The target was the 26S proteasome regulatory subunit Rpn7 N-terminal domain-containing protein of Acanthoscelides obtectus, possibly a single domain of it: MFSLDLVFLGCKLENIFKRMRLGLFFMDLDLMQRSLQQAEPLVELGADWQSRNCFNFNKALHCIAIRNFDTATDLLVSAIATFVCTEIMAYADFIKYTVLCGALILKRGDVKKLLIDNPEIQQALHYNSTLREYLFSLHECEYRLFYQRLADIEVK

The starting binder was an antibody Fv: VH: QVQLKQSGAELVRPGASVKLSCKASGYTFTDFYMNWLKKRPGQGLEWIARINPLIGRPYYNENFKDKATLTAEKSSSNVYMQLSSLTSEDSAVYFCARQSLLHSSPGEDGMAVWGTGTTVTVSS VL: DIVMTQSQKFMSTSGGDRVSITCKTSQNVYFGVAWFQQKPGQSPKLLIYSLSRRYTGVSDRFTGSGSGTEFIFTISYAQSEDLADYFCHQDYMGPPTFGAGTKLELK

A model of the two together, with the target as the first chain:
Amino acid sequence: MFSLDLVFLGCKLENIFKRMRLGLFFMDLDLMQRSLQQAEPLVELGADWQSRNCFNFNKALHCIAIRNFDTATDLLVSAIATFVCTEIMAYADFIKYTVLCGALILKRGDVKKLLIDNPEIQQALHYNSTLREYLFSLHECEYRLFYQRLADIEVK
Amino acid sequence: QVQLKQSGAELVRPGASVKLSCKASGYTFTDFYMNWLKKRPGQGLEWIARINPLIGRPYYNENFKDKATLTAEKSSSNVYMQLSSLTSEDSAVYFCARQSLLHSSPGEDGMAVWGTGTTVTVSS
Amino acid sequence: DIVMTQSQKFMSTSGGDRVSITCKTSQNVYFGVAWFQQKPGQSPKLLIYSLSRRYTGVSDRFTGSGSGTEFIFTISYAQSEDLADYFCHQDYMGPPTFGAGTKLELK
Repeated sequence: MFSLDLVFLGCKLENIFKRMRLGLFFMDLDLMQRSLQQAEPLVELGADWQSRNCFNFNKALHCIAIRNFDTATDLLVSAIATFVCTEIMAYADFIKYTVLCGALILKRGDVKKLLIDNPEIQQALHYNSTLREYLFSLHECEYRLFYQRLADIEVK
Repeated sequence: QVQLKQSGAELVRPGASVKLSCKASGYTFTDFYMNWLKKRPGQGLEWIARINPLIGRPYYNENFKDKATLTAEKSSSNVYMQLSSLTSEDSAVYFCARQSLLHSSPGEDGMAVWGTGTTVTVSS
Repeated sequence: DIVMTQSQKFMSTSGGDRVSITCKTSQNVYFGVAWFQQKPGQSPKLLIYSLSRRYTGVSDRFTGSGSGTEFIFTISYAQSEDLADYFCHQDYMGPPTFGAGTKLELK
């Protein structure tokens, strides 16, 4: 038998995570910060692993909102195998954010190792050819830039 | 028991380099950032850098990016910081401190666990 | 970079009194404020995180408060073991930054 406190805790967290989504949609940093502050002690009181994972995903959304893409990418990449916040967004959208943030921040070798070669991302890219082409074109663009630099050196 | 064990004191000459170590134990090394900080007498702490040891990716304070280089060795749970081109301004106590990437316990996404510090003395 | 200013470098206590240390920030850091204690030859010890939350095992004599750009750390009844350096810290935005510290001394 679940205690009323545990059921109430889960409901409070779900409502807080909905406010986070609204904060991100309107770019309301104050709403996002207050929501994270309200959720933090509830997660620590013994929220299940699903709620903890959703909290950390909402931290990543806040990082995106304040343009901290380095931390956001670290959080998102860490969550690829364990994402369960389907109430907030579909898994395909979570992968989209992860790939876009990672492509923005990660070095070429890390893009290949952490994103391109990741089996779960490969599976999701099978269903989203636009995102797949974007990720691979960034990889190809780096090769074209490298060759262009070599040509510049040879002219000089 | 969670511990961060730092290497011993260093006495070095100006212009040299030094490599400091921070060995982590009692937890999953790759789940936490490792931060490095500088403390000089009469001054506040300065954050130098942190590293994500899972992917080996460092993040530097702009003021230290030409001074410090961070690396992580997963097999030994060590984080290293190399300080280059030392001057008297680099004489300080250097701390490592871990910081959880994922929130799970009170205060762990802050710097709750610190190493004992390594004193670096640059003497002419 | 967000500047953390502790205007008082030293504070004195006669024991048993209330001590308050103020930290001003160059911009709003919301809840991303922590307070550390450091004794000579020791590592910093986390006392308060997320503005007002006490870290595990920290006495309830220590409290954190504030909002916007002004944050206050309070010791309700100062004791001899509280003689130390205290500094604020932000990890909300940009590089983490620290106050220069306030040394609590015995009168």

The site was largely helical, with acidic residues (Glu40, Glu44, Asp70, Asp74) among nonpolar ones (Phe55, Leu75, Ile105, Leu114). Binder residues are marked HC for heavy chain or LC for light chain, and unmarked residues belong to the target. Numbering is sequential along each chain. All structures, and all judgments of whether an edit strengthened, weakened or preserved binding, were computed rather than measured.

The first design combined HC R57L, L101S and H103R, and the prediction was much poorer binding. In the starting sequence, HC Arg57 formed a salt bridge with Asp70, HC Leu101 lay against Asp74 and Leu75, and HC His103 hydrogen-bonded to Glu44. The variant could not be placed reliably on the target, and the loss could not be assigned to any one edit.

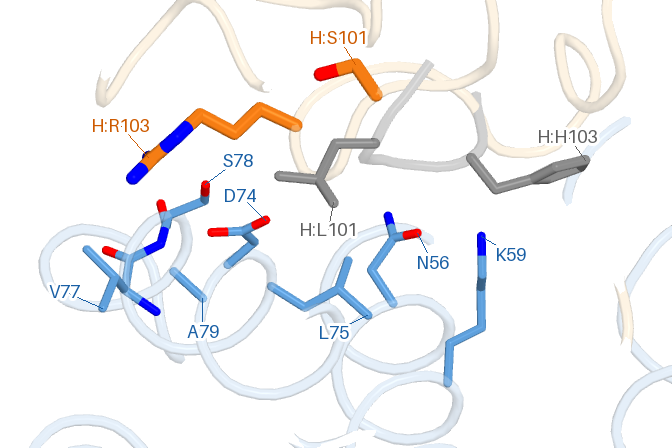
HC H103R and L101S are overlaid on the parent pose near Asn56, Lys59, Asp74 and Leu75, with old side chains gray, new ones orange and target residues blue. In every panel, a dashed line is a polar contact in that particular model; the description keeps to bonds found in a majority of the models.

The HC Y33F and P106D variant was predicted to bind far worse. Phenylalanine lacked the hydroxyl of HC Tyr33, which had hydrogen-bonded to Asp74, while aspartate put a negative charge where HC Pro106 had rested against Glu44. Either could have been costly, but no dependable pose emerged.

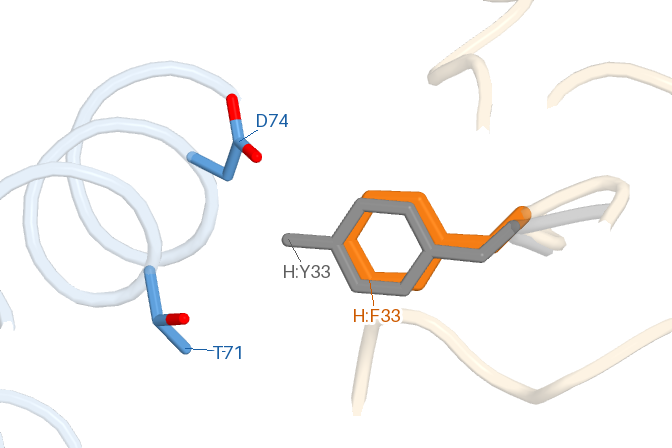
HC Y33F is shown with Thr71 and Asp74.

For HC I55V, in CDR-H2, the computed verdict was neutral. The shorter valine still reached Leu114. HC Arg57 gained a salt bridge to Asp74 and contact with Leu106 but lost its hydrogen bond to the Ile105 backbone, and LC Tyr49 lost its bond to Glu44. The starting Fv remained the parent sequence.

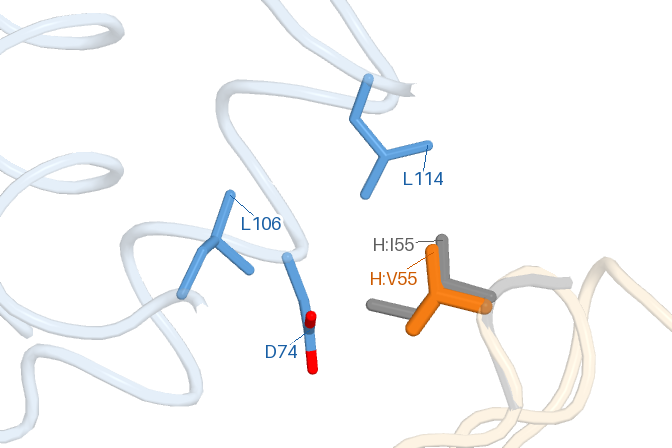
HC I55V is shown with Asp74, Leu106 and Leu114.

Bearing HC L102Y, H103P and D109N, the binder was expected to bind much less strongly. These CDR-H3 edits enlarged the residue touching Asn56, removed the histidine bonded to Glu44, and neutralized an aspartate that paired with Lys59 but also lay near Glu40. Proline might also have distorted the backbone that hydrogen-bonded to Asn56, although the modelled complex was too uncertain to tell.

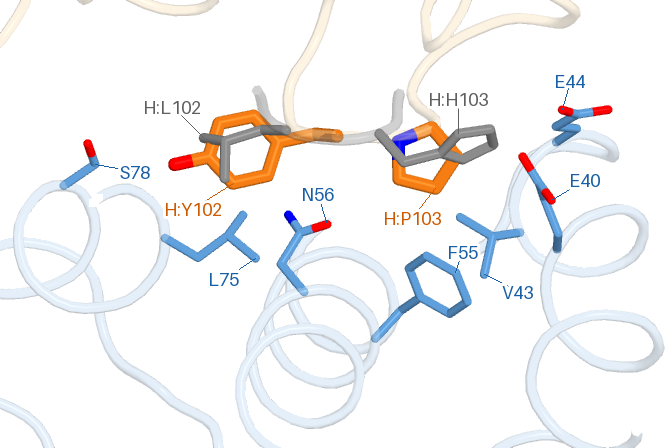
HC H103P and L102Y are shown with Glu40, Glu44, Phe55, Asn56 and Leu75.

The predicted result of HC L102I was essentially unaffected binding. Isoleucine lay against Asn56 as leucine had, suggesting that this contact tolerated a change in branching. The edit was not retained.

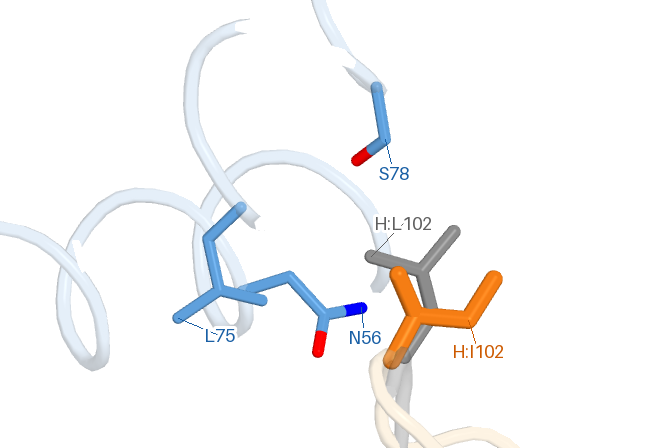
HC L102I is shown with Asn56, Leu75 and Ser78.

The design with HC H103F, HC D109H and LC V33L was modelled as binding far worse, with no trustworthy pose. Phenylalanine kept a ring at HC 103 but could not reproduce the hydrogen bond to Glu44, and HC 109 lost the charge that had paired with Lys59. LC Val33 had made no steady target contact. The individual effects could not be separated.

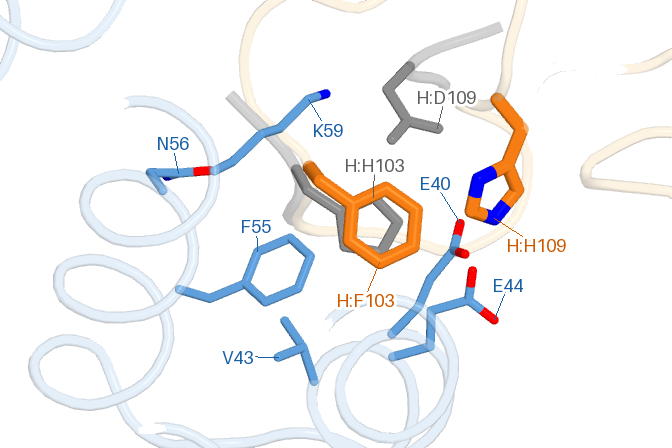
HC H103F and D109H are shown with Glu40, Glu44, Phe55 and Lys59.

On HC H103M alone, the computed verdict was strongly detrimental. HC His103 had nestled among Glu40, Val43, Glu44 and Phe55 while hydrogen-bonding to Glu44. The variant had no well-defined pose, but its flexible, nonpolar methionine probably could not replace a flat ring that donated a hydrogen bond in acidic surroundings.

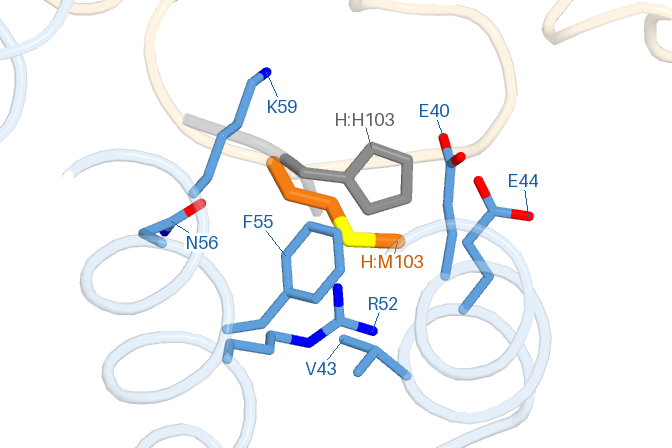
HC H103M is shown with Glu40, Val43, Glu44, Phe55 and Asn56.

With HC I55E, the binder was predicted to hold the target much less strongly, and no reliable complex was obtained. Isoleucine and valine had both made nonpolar contact with Leu114. Glutamate was presumably unsuitable because packing there would strip water from its charged group.

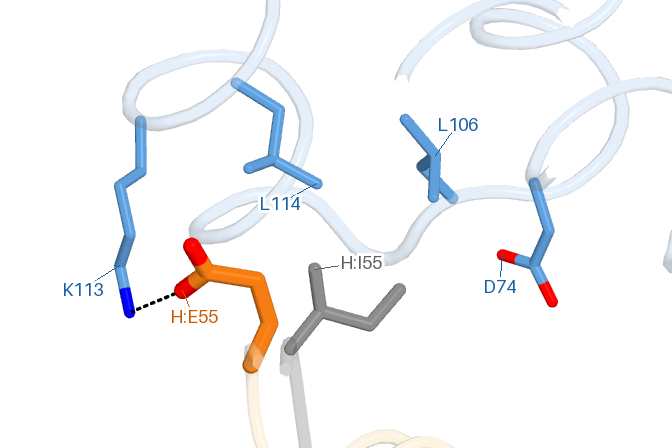
HC I55E is shown with Asp74, Leu106, Lys113 and Leu114.

For HC L101I, the prediction was improved binding. Leucine had touched Asp74 and Leu75, whereas isoleucine kept only Asp74, and neighbouring HC Leu102 now reached Leu75 and Ala79. Branching closer to the backbone may have seated the loop better, outweighing a new approach of HC Lys74 to the like-charged Lys113. This design became the parent sequence.

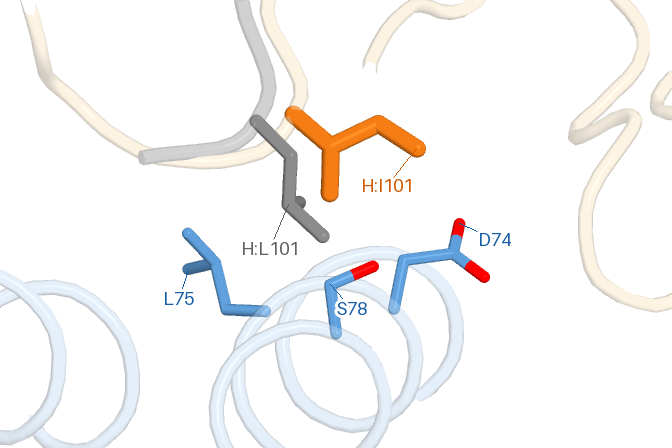
HC L101I is shown with Asp74, Leu75 and Ser78.

The HC L54V and LC Y92E variant was expected to bind worse than its parent. HC Leu54 had only grazed Val77 and Ser78, and valine made no steady contact. LC Tyr92 had packed against Gln33 and His62, whereas glutamate merely brushed His62, Ile66 and Asn68. Nearby packing also shifted, with LC Tyr30 leaving Asp30 and LC Phe31 trading Gln33 and Arg34 for Leu36. Loss of the tyrosine ring was a plausible cause, though neither edit was tested alone.

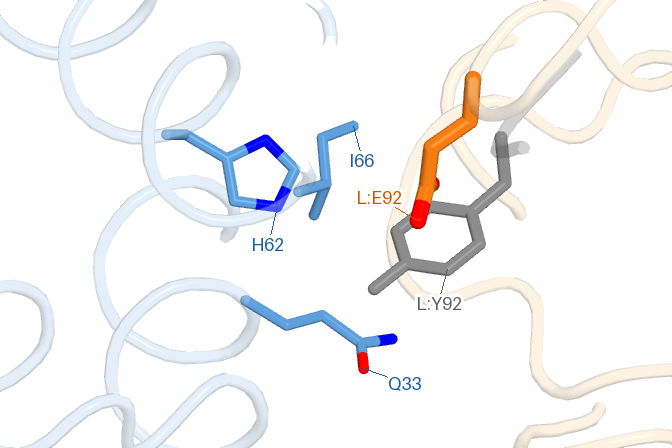
LC Y92E is shown with Gln33, His62 and Ile66.

HC R50M with H103L was computed to be severely detrimental. HC Arg50 had hydrogen-bonded to Thr71, and HC His103 to Glu44. Both polar side chains gave way to nonpolar ones, which probably sacrificed those bonds, although the variant could not be positioned with confidence.

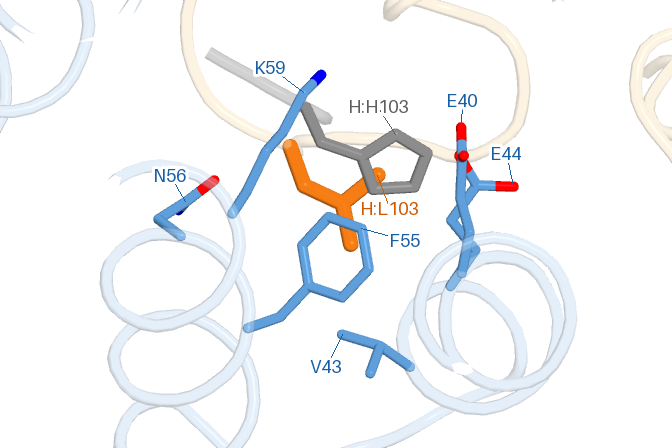
HC H103L is shown with Glu40, Val43, Glu44 and Phe55.

Carrying LC F31Y, the binder had about the same predicted affinity. Either ring in this CDR-L1 position lay against Gln33, Arg34 and Gln37, and the added hydroxyl found no evident partner. The parent sequence was kept.

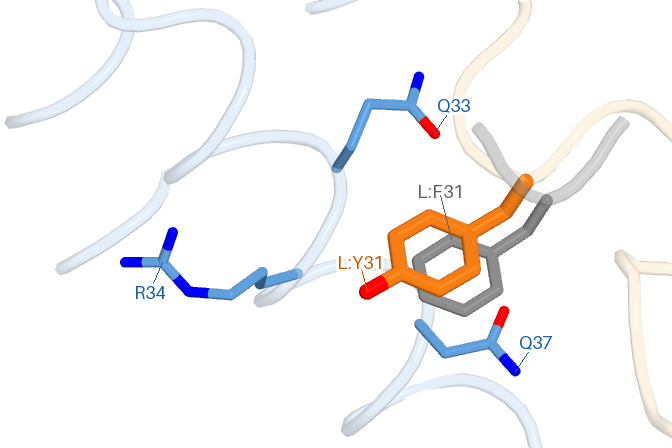
LC F31Y is shown with Gln33, Arg34 and Gln37.

The modelled outcome of HC G56D with S105G was improved binding. HC 56, in CDR-H2, made no steady target contact before or after. In CDR-H3, HC Ser105 had made none either, and glycine only skimmed Glu44. The contacts did not explain the gain, though exchanging glycines can alter the shapes a loop adopts. Both edits entered the parent sequence.

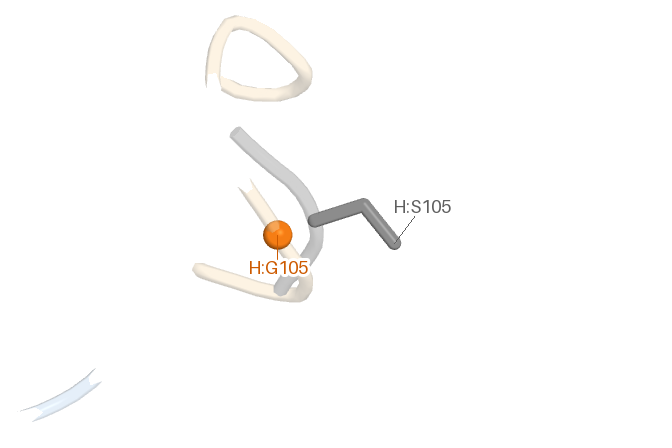
HC S105G is shown with no target residue close enough to be drawn.

The HC Y59N and L102N variant was predicted to bind about as well as its parent. HC Asn59 kept contact with Asp70 but lost the tyrosine's packing and hydrogen bond with Asp74, and HC Arg57 released the Ile105 backbone. HC Asn102 still touched Asn56 and exchanged packing against Leu75, Ser78 and Ala79 for a hydrogen bond to Ser78, which may have offset the losses. Neither edit was carried forward.

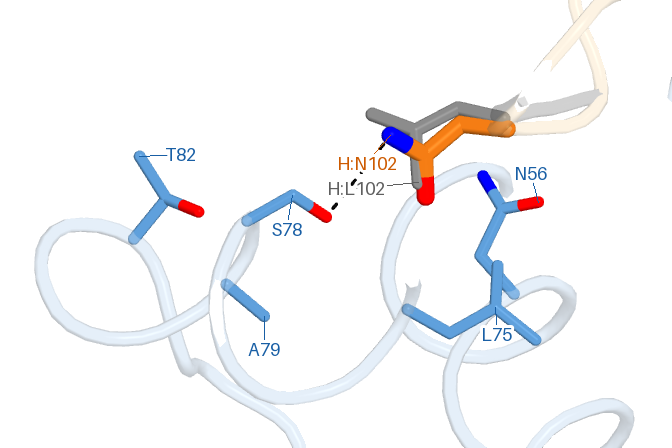
HC L102N is shown with Asn56, Leu75, Ser78 and Ala79.

Bearing HC P53L, HC I55V and LC G32N, the binder was expected to bind more strongly. LC Asn32 hydrogen-bonded to Gln33, where glycine had made no steady contact, and adjacent LC Phe31 traded Arg34 for Leu36. HC Val55 kept Leu114 but lost the isoleucine's contact with Leu106, while HC 53 had no steady contact in either form. The new hydrogen bond was an attractive explanation, since HC I55V had been neutral in an earlier parent, but an indirect effect of HC P53L could not be excluded. All three edits were retained.

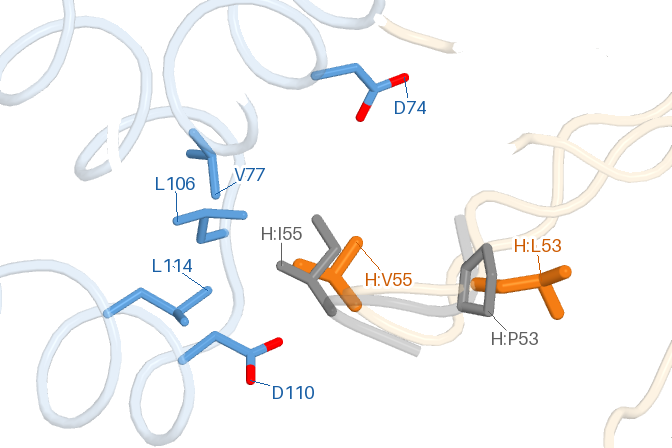
HC I55V and P53L are shown with Asp74, Val77, Leu106, Asp110 and Leu114.

The best design thus carried HC P53L, I55V, G56D, L101I and S105G, together with LC G32N. It was predicted to bind far better than the starting Fv, with moderate confidence in the modelled interface.

Its sequence was: VH: QVQLKQSGAELVRPGASVKLSCKASGYTFTDFYMNWLKKRPGQGLEWIARINLLVDRPYYNENFKDKATLTAEKSSSNVYMQLSSLTSEDSAVYFCARQSILHSGPGEDGMAVWGTGTTVTVSS VL: DIVMTQSQKFMSTSGGDRVSITCKTSQNVYFNVAWFQQKPGQSPKLLIYSLSRRYTGVSDRFTGSGSGTEFIFTISYAQSEDLADYFCHQDYMGPPTFGAGTKLELK

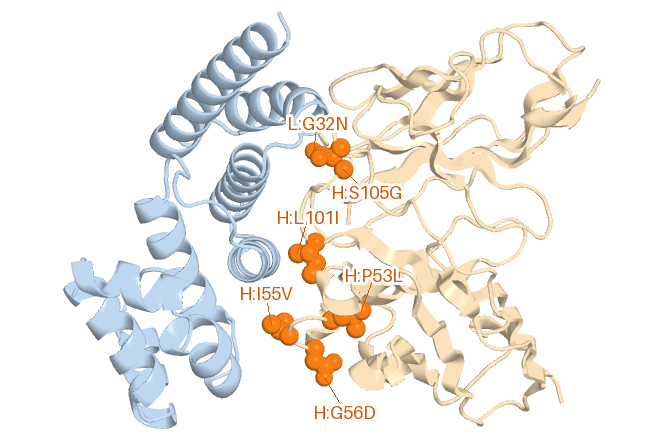
The final complex is shown with the target pale blue, the binder pale orange and the side chains that differ from the start as orange spheres.

Overall, the predictions favored a binder that met the target's acidic residues with hydrogen-bond donors and positive charges. The clearest preference was for histidine at HC 103, beside Glu44 and Phe55. Every design that replaced it fared far worse, although only methionine was tested alone. LC Tyr49, Ser50 and Arg53 also engaged the Glu40 and Glu44 patch, while HC Tyr33, Asn52, Arg57 and Tyr59 addressed Asp70 and Asp74.

Around these polar contacts, the predictions favored isoleucine over leucine at HC 101 and an aliphatic residue at HC 55, against Leu114. Combined edits gave more tentative support to tyrosine at LC 92 and asparagine at LC 32, both near Gln33, and to the pairing of HC Asp56 with HC Gly105. HC 102 tolerated some variation, and LC 31 accepted either aromatic residue tried. The changes to avoid were replacing HC His103, placing glutamate at HC 55 and, less certainly, removing the binder's polar partners for Lys59, Asp70, Thr71 or Asp74.